The target is gluconate 5-dehydrogenase from Pseudomonadota. The site is an exposed strand edge, flanked by helices and loops.

Target sequence: MSALFDLTGKTALVTGSARGLGFAYAEGLAAAGARVILNDIRETLLAESVDALASKGYSAHGAAFDVTSEEAIEKAFAELDAQDIHVDILINNAGIQYRKPMVELELEKLAKSD

Starting 77-residue minibinder: RRFRLFSPRRTRDALRKRNPAVIEVDGDTAVFVLPDDTTLDEEQRERLFAFLHSIFGDSPAAAIVDADGDVIEEVAQ

Folding the sequences together gives this model.
């Protein structure tokens, strides 16, 4: 793999990564040497996606939590801390399907606040 | 120009306590948010943009912002 950016020893969490672009991002990070934590609220899909990366020899884990809930995020990170897993890189991609209204809302807020 | 993170504000604030590097993506844009107290020299910024393109493709607009969302550098499509 390219030495342009070597992520060996780093942990990356990709939200919304059981399918689609999020999964592609997670695979790219894993190919760069990262331990990847996949995220999705759909637990069966998440497990399949973790297995897919693990079958390729990548270091992959799953964390099923709702990225729109502060409580769920705190709990998920506390569980990672208990496993001595520190997230170095966060790819906030959660639910392109779920985030479309949020993206539109954030753009509206940006226009109003400026 | 200022980019806002696409996550809800409370979620972003909670994640800042752990100080990871954050990348916000929506298919057309990748925004890299530097961890608190982090600066990049020009060589590091060039490597970061190359990394973002390698992961997210050559097409997306990319930006590096500080923790407050203020743009440090951007590359448009």
């Amino acid at each position: 793999m390219s030495a342009l950016f070597d992520l060996t020893g780093k942990t990356a969490l990709v939200t919304g990564s059981a399918r689609g672009l999020g999964f592609a991002y997670a695979e790219g990070l894993a190919a760069a040497g990262a331990r990847v934590i996949l995220n999705d609220i759909r637990e069966t899909l998440l497990a399949e996606s973790v297995d897919a990366l693990a079958s390729k020899g990548y270091s992959a884990h799953g964390a099923a939590f709702d990225v729109t809930s502060e409580e769920a995020i705190e709990k998920a990170f506390a569980e990672l801390d208990a496993q001595d897993i520190h997230v170095d890189i966060l790819i906030n991609n959660a639910g392109i399907q779920y985030r479309k209204p949020m993206v539109e809302l954030e753009l509206e807020k940006l226009a109003k606040s400026d | 120009r200022r980019f806002r993170l696409f996550s809800p504000r409370r979620t972003r604030d909670a994640l800042r306590k752990r100080n990871p590097a954050v990348i916000e993506v929506d298919g057309d844009t990748a925004v890299f948010v530097l961890p608190d107290d982090t600066t990049l020299d020009e060589e590091q910024r060039e490597r970061l943009f190359a990394f973002l393109h390698s992961i997210f493709g050559d097409s997306p607009a990319a930006a590096i912002v500080d923790a407050d969302g203020d743009v440090i550098e951007e590359v448009a499509q």

The binder's first strand pairs with the backbone of target D88, L90 and N92. Its first helix lies against target I73 and F77, its second against target F5, Y25 and L29. All structures and outcomes here are computed predictions, untested by experiment. Each variant is made from, and compared with, the best design so far, called the template.

What does R12→Q/P20→I/A67→E do? Of these binder residues, only loop residue P20 has a steady contact, with target D88.

Prediction: The variant ranks worse. It cannot be placed reliably on the target, so contacts offer no explanation.

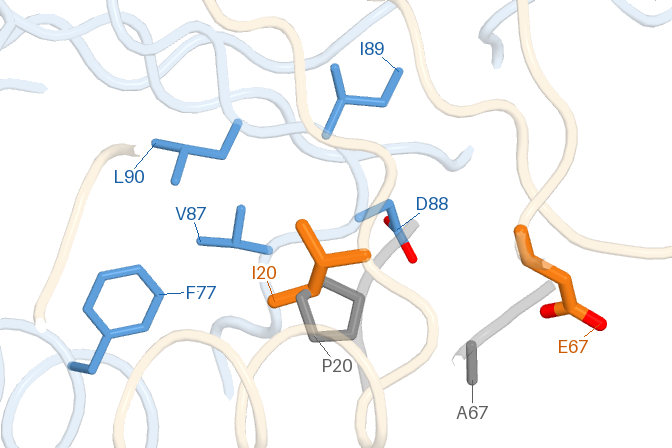
P20→I/A67→E with target F77 and V87–L90; old side chains are gray, new ones orange and target residues blue. Only one of the repeated predictions is pictured each time, with dashes for its possible hydrogen bonds; the text goes by what most predictions agree on, which may be fewer bonds.

How does P20→I/A21→L/I55→L fare? Binder P20 touches target D88, A21 pairs with the target strand, and second-helix I55 meets target Y25, G28 and L29.

Prediction: It ranks better and becomes the template. The binder shifts, with I20 against target F77, V87, I89 and L90. L21 keeps the backbone pairing, and L55 touches target G28 and L29. Isoleucine covering a hydrophobic patch plausibly helps, though no edit is isolated.

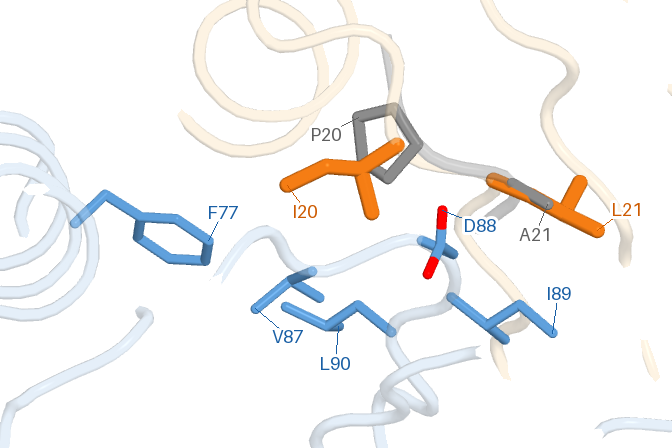
P20→I/A21→L beside target F77 and V87–L90.

In the second helix, binder R47 touches target L4 and F5, and binder L48 also meets F5. What follows from R47→M/L48→I?

Prediction: The edits are tolerated, ranking about the same, and the template stays. Both positions lose their contacts, which suggests these contribute little.

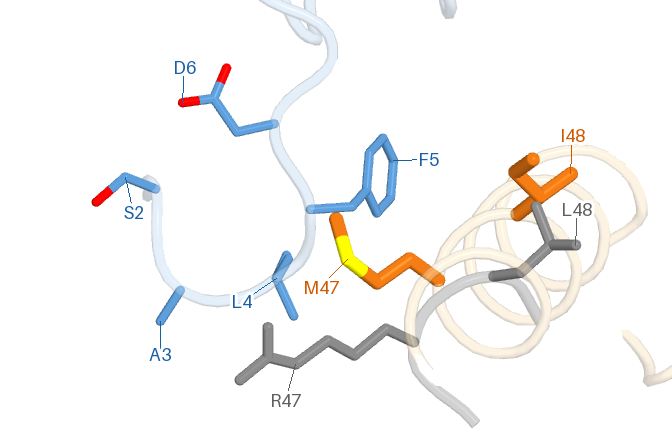
R47→M/L48→I near target L4 and F5.

What about S7→E/P8→Q/E24→N? In the binder's loop, S7 grazes target N92 and P8 has no steady partner; strand residue E24 rests against N92.

Prediction: Binding is expected to diminish. Q8 reaches target T68 and E70, and N24 hydrogen-bonds to target N92, but the binder shifts and its F6 and V25 lose target A94. Those losses may outweigh the gains.

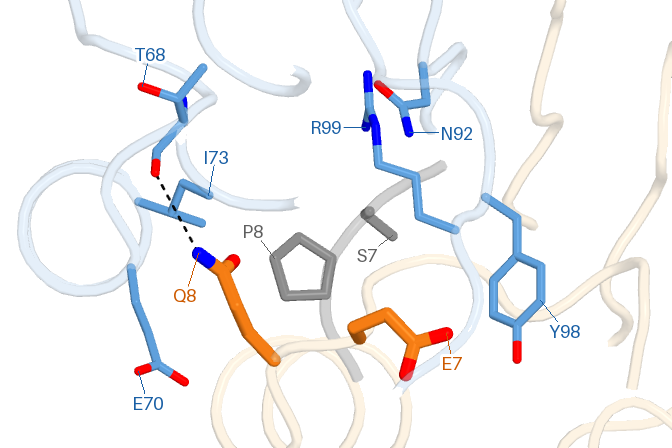
S7→E/P8→Q with target T68, E70 and N92.

Binder loop residue F6 lies against target A94, while L21 pairs with the target strand. How does F6→P/L21→A compare?

Prediction: It ranks worse. A21 preserves the pairing, but P6 only brushes target N92, and binder V25 loses its backbone bond to target A94. Removing the aromatic ring may loosen this end of the interface.

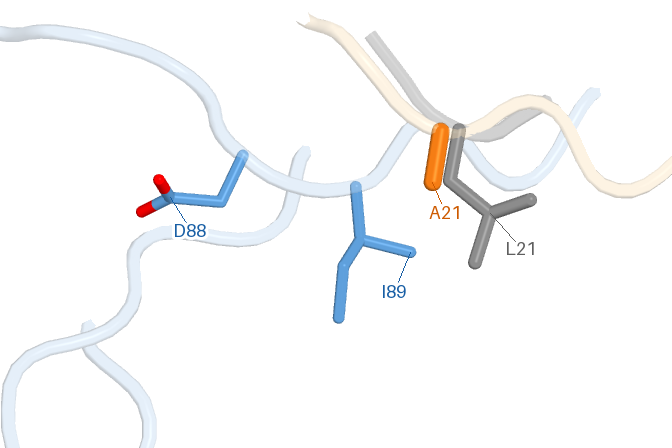
L21→A beside target D88 and I89.

What happens with P8→Q/S54→A/P60→V? Neither the two loop prolines nor second-helix S54 steadily contacts the target.

Prediction: The variant ranks far better and is the new template. Q8 meets target E70, A54 grazes target M1, and V60 has no steady partner. These modest contacts do not explain so large a gain.

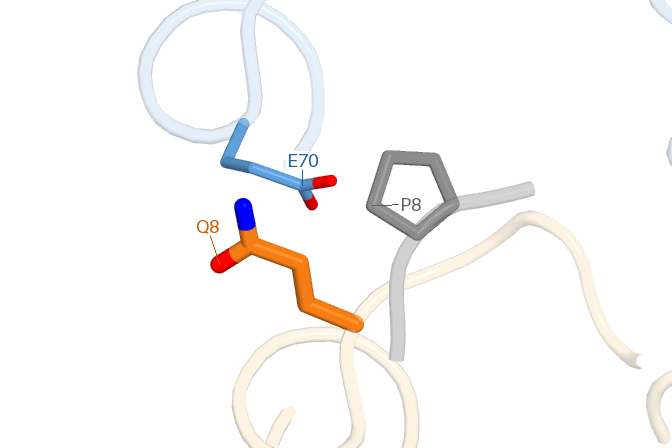
P8→Q beside target E70.

Binder S7 brushes target N92, and first-helix L15 leans on target F77. What does S7→E/L15→A bring?

Prediction: The pair is predicted to stabilize the complex and is carried forward. E7 has no steady contact, while A15 meets target L90. Binder R10 and T11 gain hydrogen bonds to the backbone of target T68 and V67, respectively. The smaller alanine may let the helix settle differently.

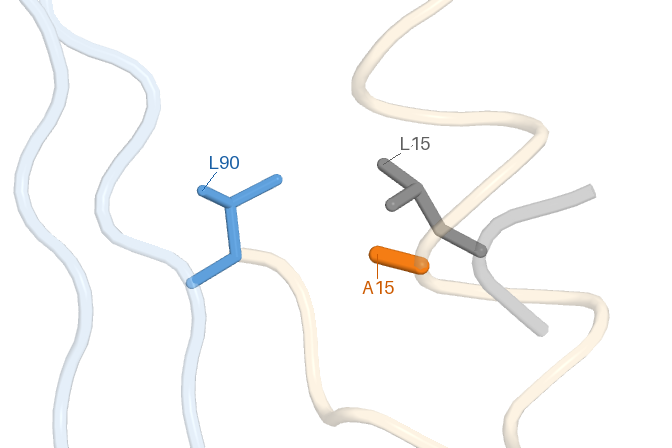
L15→A near target L90, with the old binder laid onto the new pose.

How does R18→W/V71→M rank? First-helix R18 forms a salt bridge with target E74 and touches target F77; binder loop residue V71 has no steady contact.

Prediction: Far worse. W18 hydrogen-bonds to target E74 and touches F77, A78 and D81, but the shifted binder loses bonds to target T68 and A94. Extra packing probably cannot replace the charge pairing, although M71 may also matter.

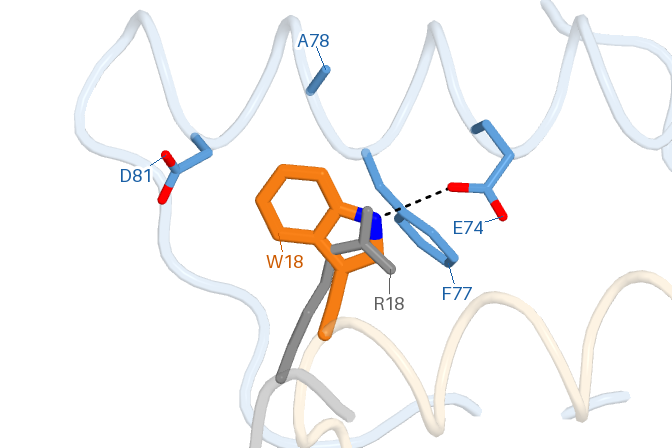
R18→W with target E74, F77, A78 and D81.

What is the effect of R2→F/R4→V/F6→P? Among these binder loop residues, only F6 holds contacts, with target N92 and A94.

Prediction: By the model, binding is less likely. None of the new side chains steadily touches the target. A second setback involving F6→P suggests the ring is useful, without isolating it.

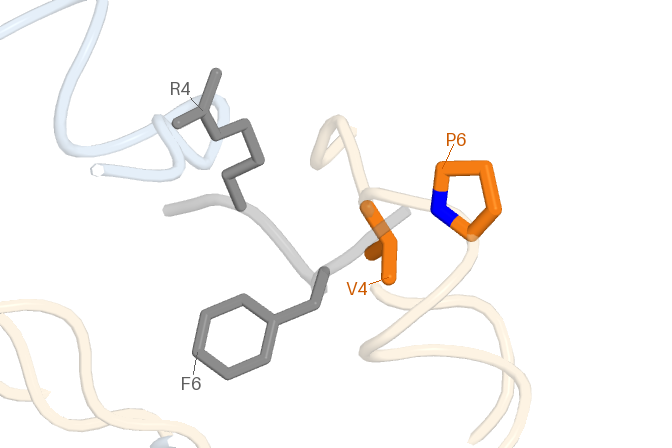
R4→V/F6→P, with the old binder laid onto the new pose.

Second-helix F56 sits against target Y25 and I91, while binder R2 and Q77, near the chain ends, lack steady contacts. What does R2→H/F56→H/Q77→I do?

Prediction: It is predicted to destabilize the complex. H56 hydrogen-bonds to target Y25 but leaves I91, and binder V25 loses target N93 and A94. The more polar ring may suit this hydrophobic surface poorly.

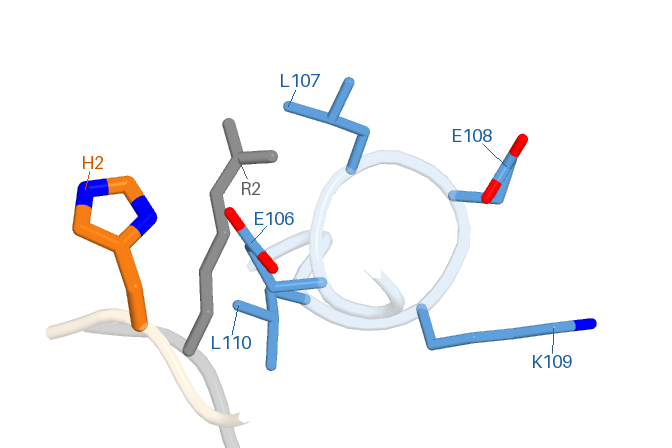
R2→H with target E106–L110.

How does T11→Y/R12→E/E24→D fare? First-helix T11 bonds to the backbone of target V67 and touches L90. Binder R12 skims target L90 and N92, and binder E24 hydrogen-bonds to N92.

Prediction: The combination is predicted to be highly damaging. Y11 and D24 keep those bonds, but binder R10 loses target T68 and E70, and F6 loses target A94. The bulky tyrosine may displace the helix, though charge reversal at 12 or shortening at 24 could contribute.

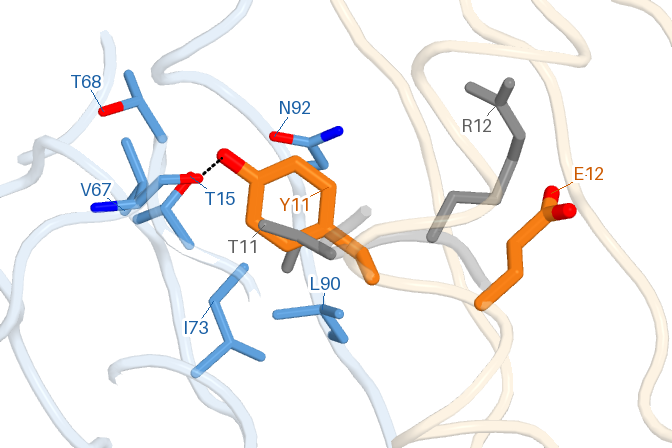
T11→Y/R12→E with target V67, I73, L90 and N92.

What comes of A14→S/L55→F/D68→Q? First-helix A14 touches target F77, L55 meets target Y25, G28 and L29, and binder loop residue D68 has no steady partner.

Prediction: This variant ranks far worse. S14 trades target F77 for a hydrogen bond to E74, and F55 leaves target Y25 while reaching L7 and A32. Both lost nonpolar packing and added bulk could be responsible.

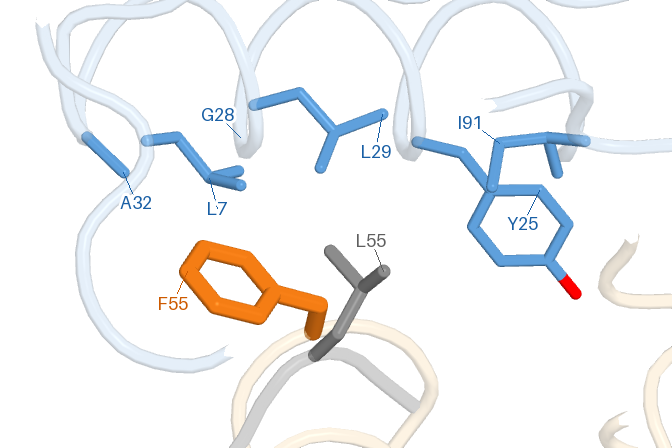
L55→F among target L7, Y25, L29 and A32.

Binder strand residue D26 grazes target A94; I72, in the fourth strand, and A76, in the tail, have no steady contacts. What about D26→Q/I72→L/A76→P?

Prediction: The edits are predicted to be advantageous and enter the template. No new residue steadily contacts the target, and some contacts disappear, including binder V25's bond to target A94. The contacts leave this gain unexplained.

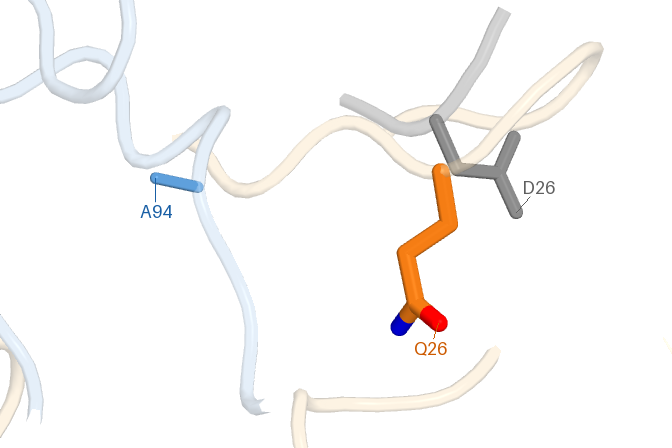
D26→Q near target A94.

In the second helix, A54 now touches target F5, and L55 meets target Y25, L29 and I91. How does A54→M/L55→Y compare?

Prediction: It ranks worse. M54 keeps target F5, and Y55 bonds to that residue's backbone. Like phenylalanine, tyrosine reaches target L7 and A32 but abandons Y25, suggesting that a ring fits less well than leucine.

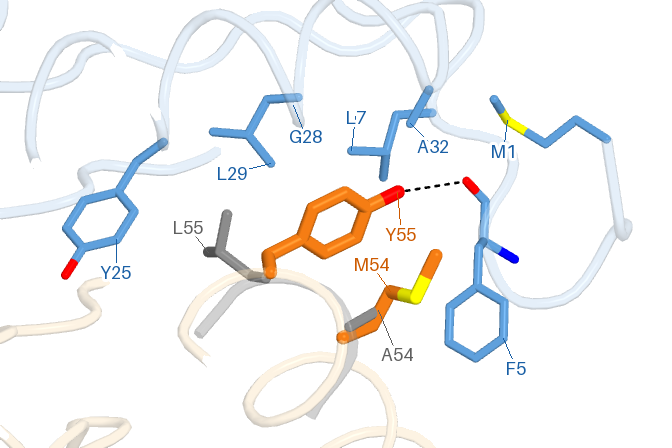
A54→M/L55→Y with target F5, L7, Y25 and L29.

What does R10→V/E24→F do? First-helix R10 bonds to target T68's backbone and touches E70; binder E24 hydrogen-bonds to target N92.

Prediction: Modelled binding diminishes sharply. V10 rests against target E70 and I73, and F24 against target N92, but neither side chain can hydrogen-bond. Binder Q8 and T11 also lose their bonds to target V67, so a disrupted polar network is the likely cause.

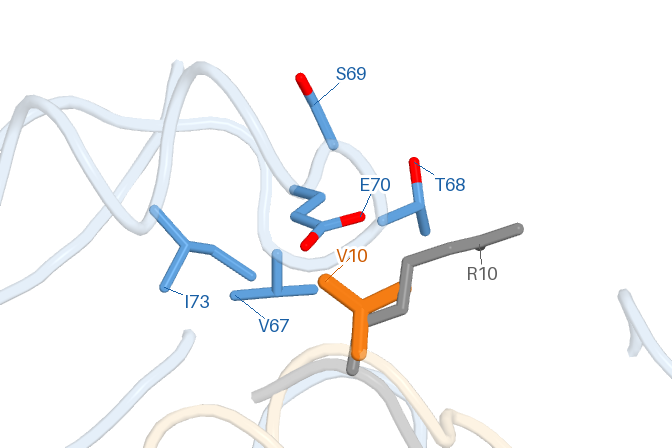
R10→V beside target V67–E70 and I73.

How does K17→E/I23→R/L55→W fare? First-helix K17 forms a salt bridge with target E74. Binder I23 pairs with the target strand and touches I91, while L55 meets target Y25, L29 and I91.

Prediction: It ranks far worse, with no reliable placement from which to read contacts. Repulsion from target E74, a charge in nonpolar surroundings and an oversized ring are all possible causes.

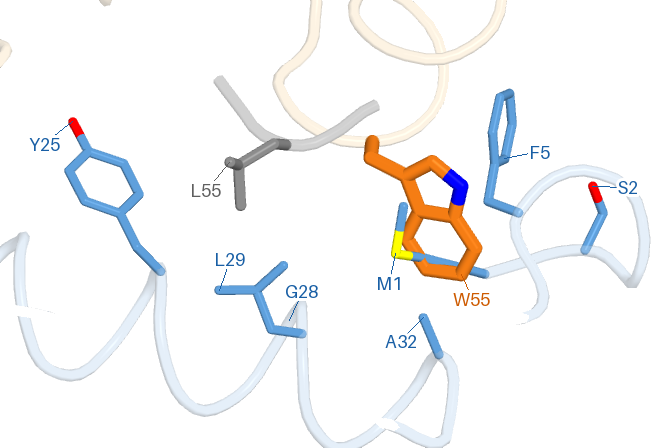
L55→W near target F5, Y25 and L29, with the variant laid onto the template's pose.

The best design overall is the template formed by D26→Q/I72→L/A76→P, which also carries S7→E/P8→Q/L15→A/P20→I/A21→L/S54→A/I55→L/P60→V. It ranks far better than the start and has a confidently predicted interface.

Final sequence: RRFRLFEQRRTRDAARKRNILVIEVQGDTAVFVLPDDTTLDEEQRERLFAFLHALFGDSVAAAIVDADGDVLEEVPQ

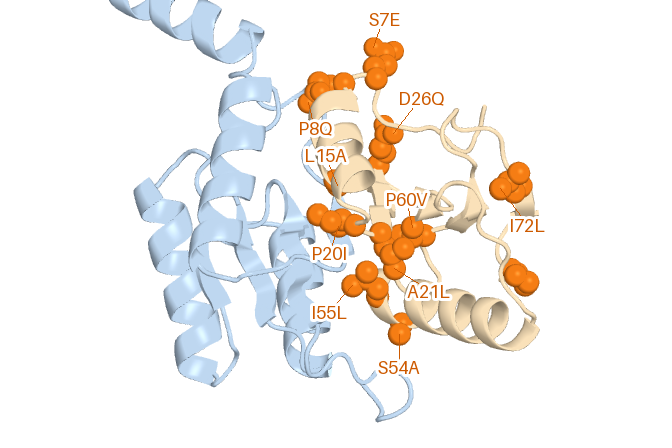
The final complex, with the target pale blue, the binder pale orange and changed side chains as orange spheres.

Against this target, the predictions favor a binder strand at positions 21–25 that pairs with the backbone of target D88, L90 and N92. Around it, they favor hydrophobic I20 by target F77 and V87, I23 by target I91, hydrogen-bonding E24 by target N92, and aromatic F6 by target A94. Binder Q8, R10 and T11 supply polar groups for the backbone of target V67 and T68, positive K17 and R18 complement target E74, and positions 14 and 15 stay small and nonpolar. On the second helix, F51, aliphatic L55 and F56 cover the target's F5, Y25 and L29 patch.

The predictions disfavor variants with proline at binder position 6, aromatic rings at 11, 18 or 55, greater polarity at 14, 23 or 56, or replacements for R10, K17 or E24. Because the edits come in groups, each single-position preference remains an inference.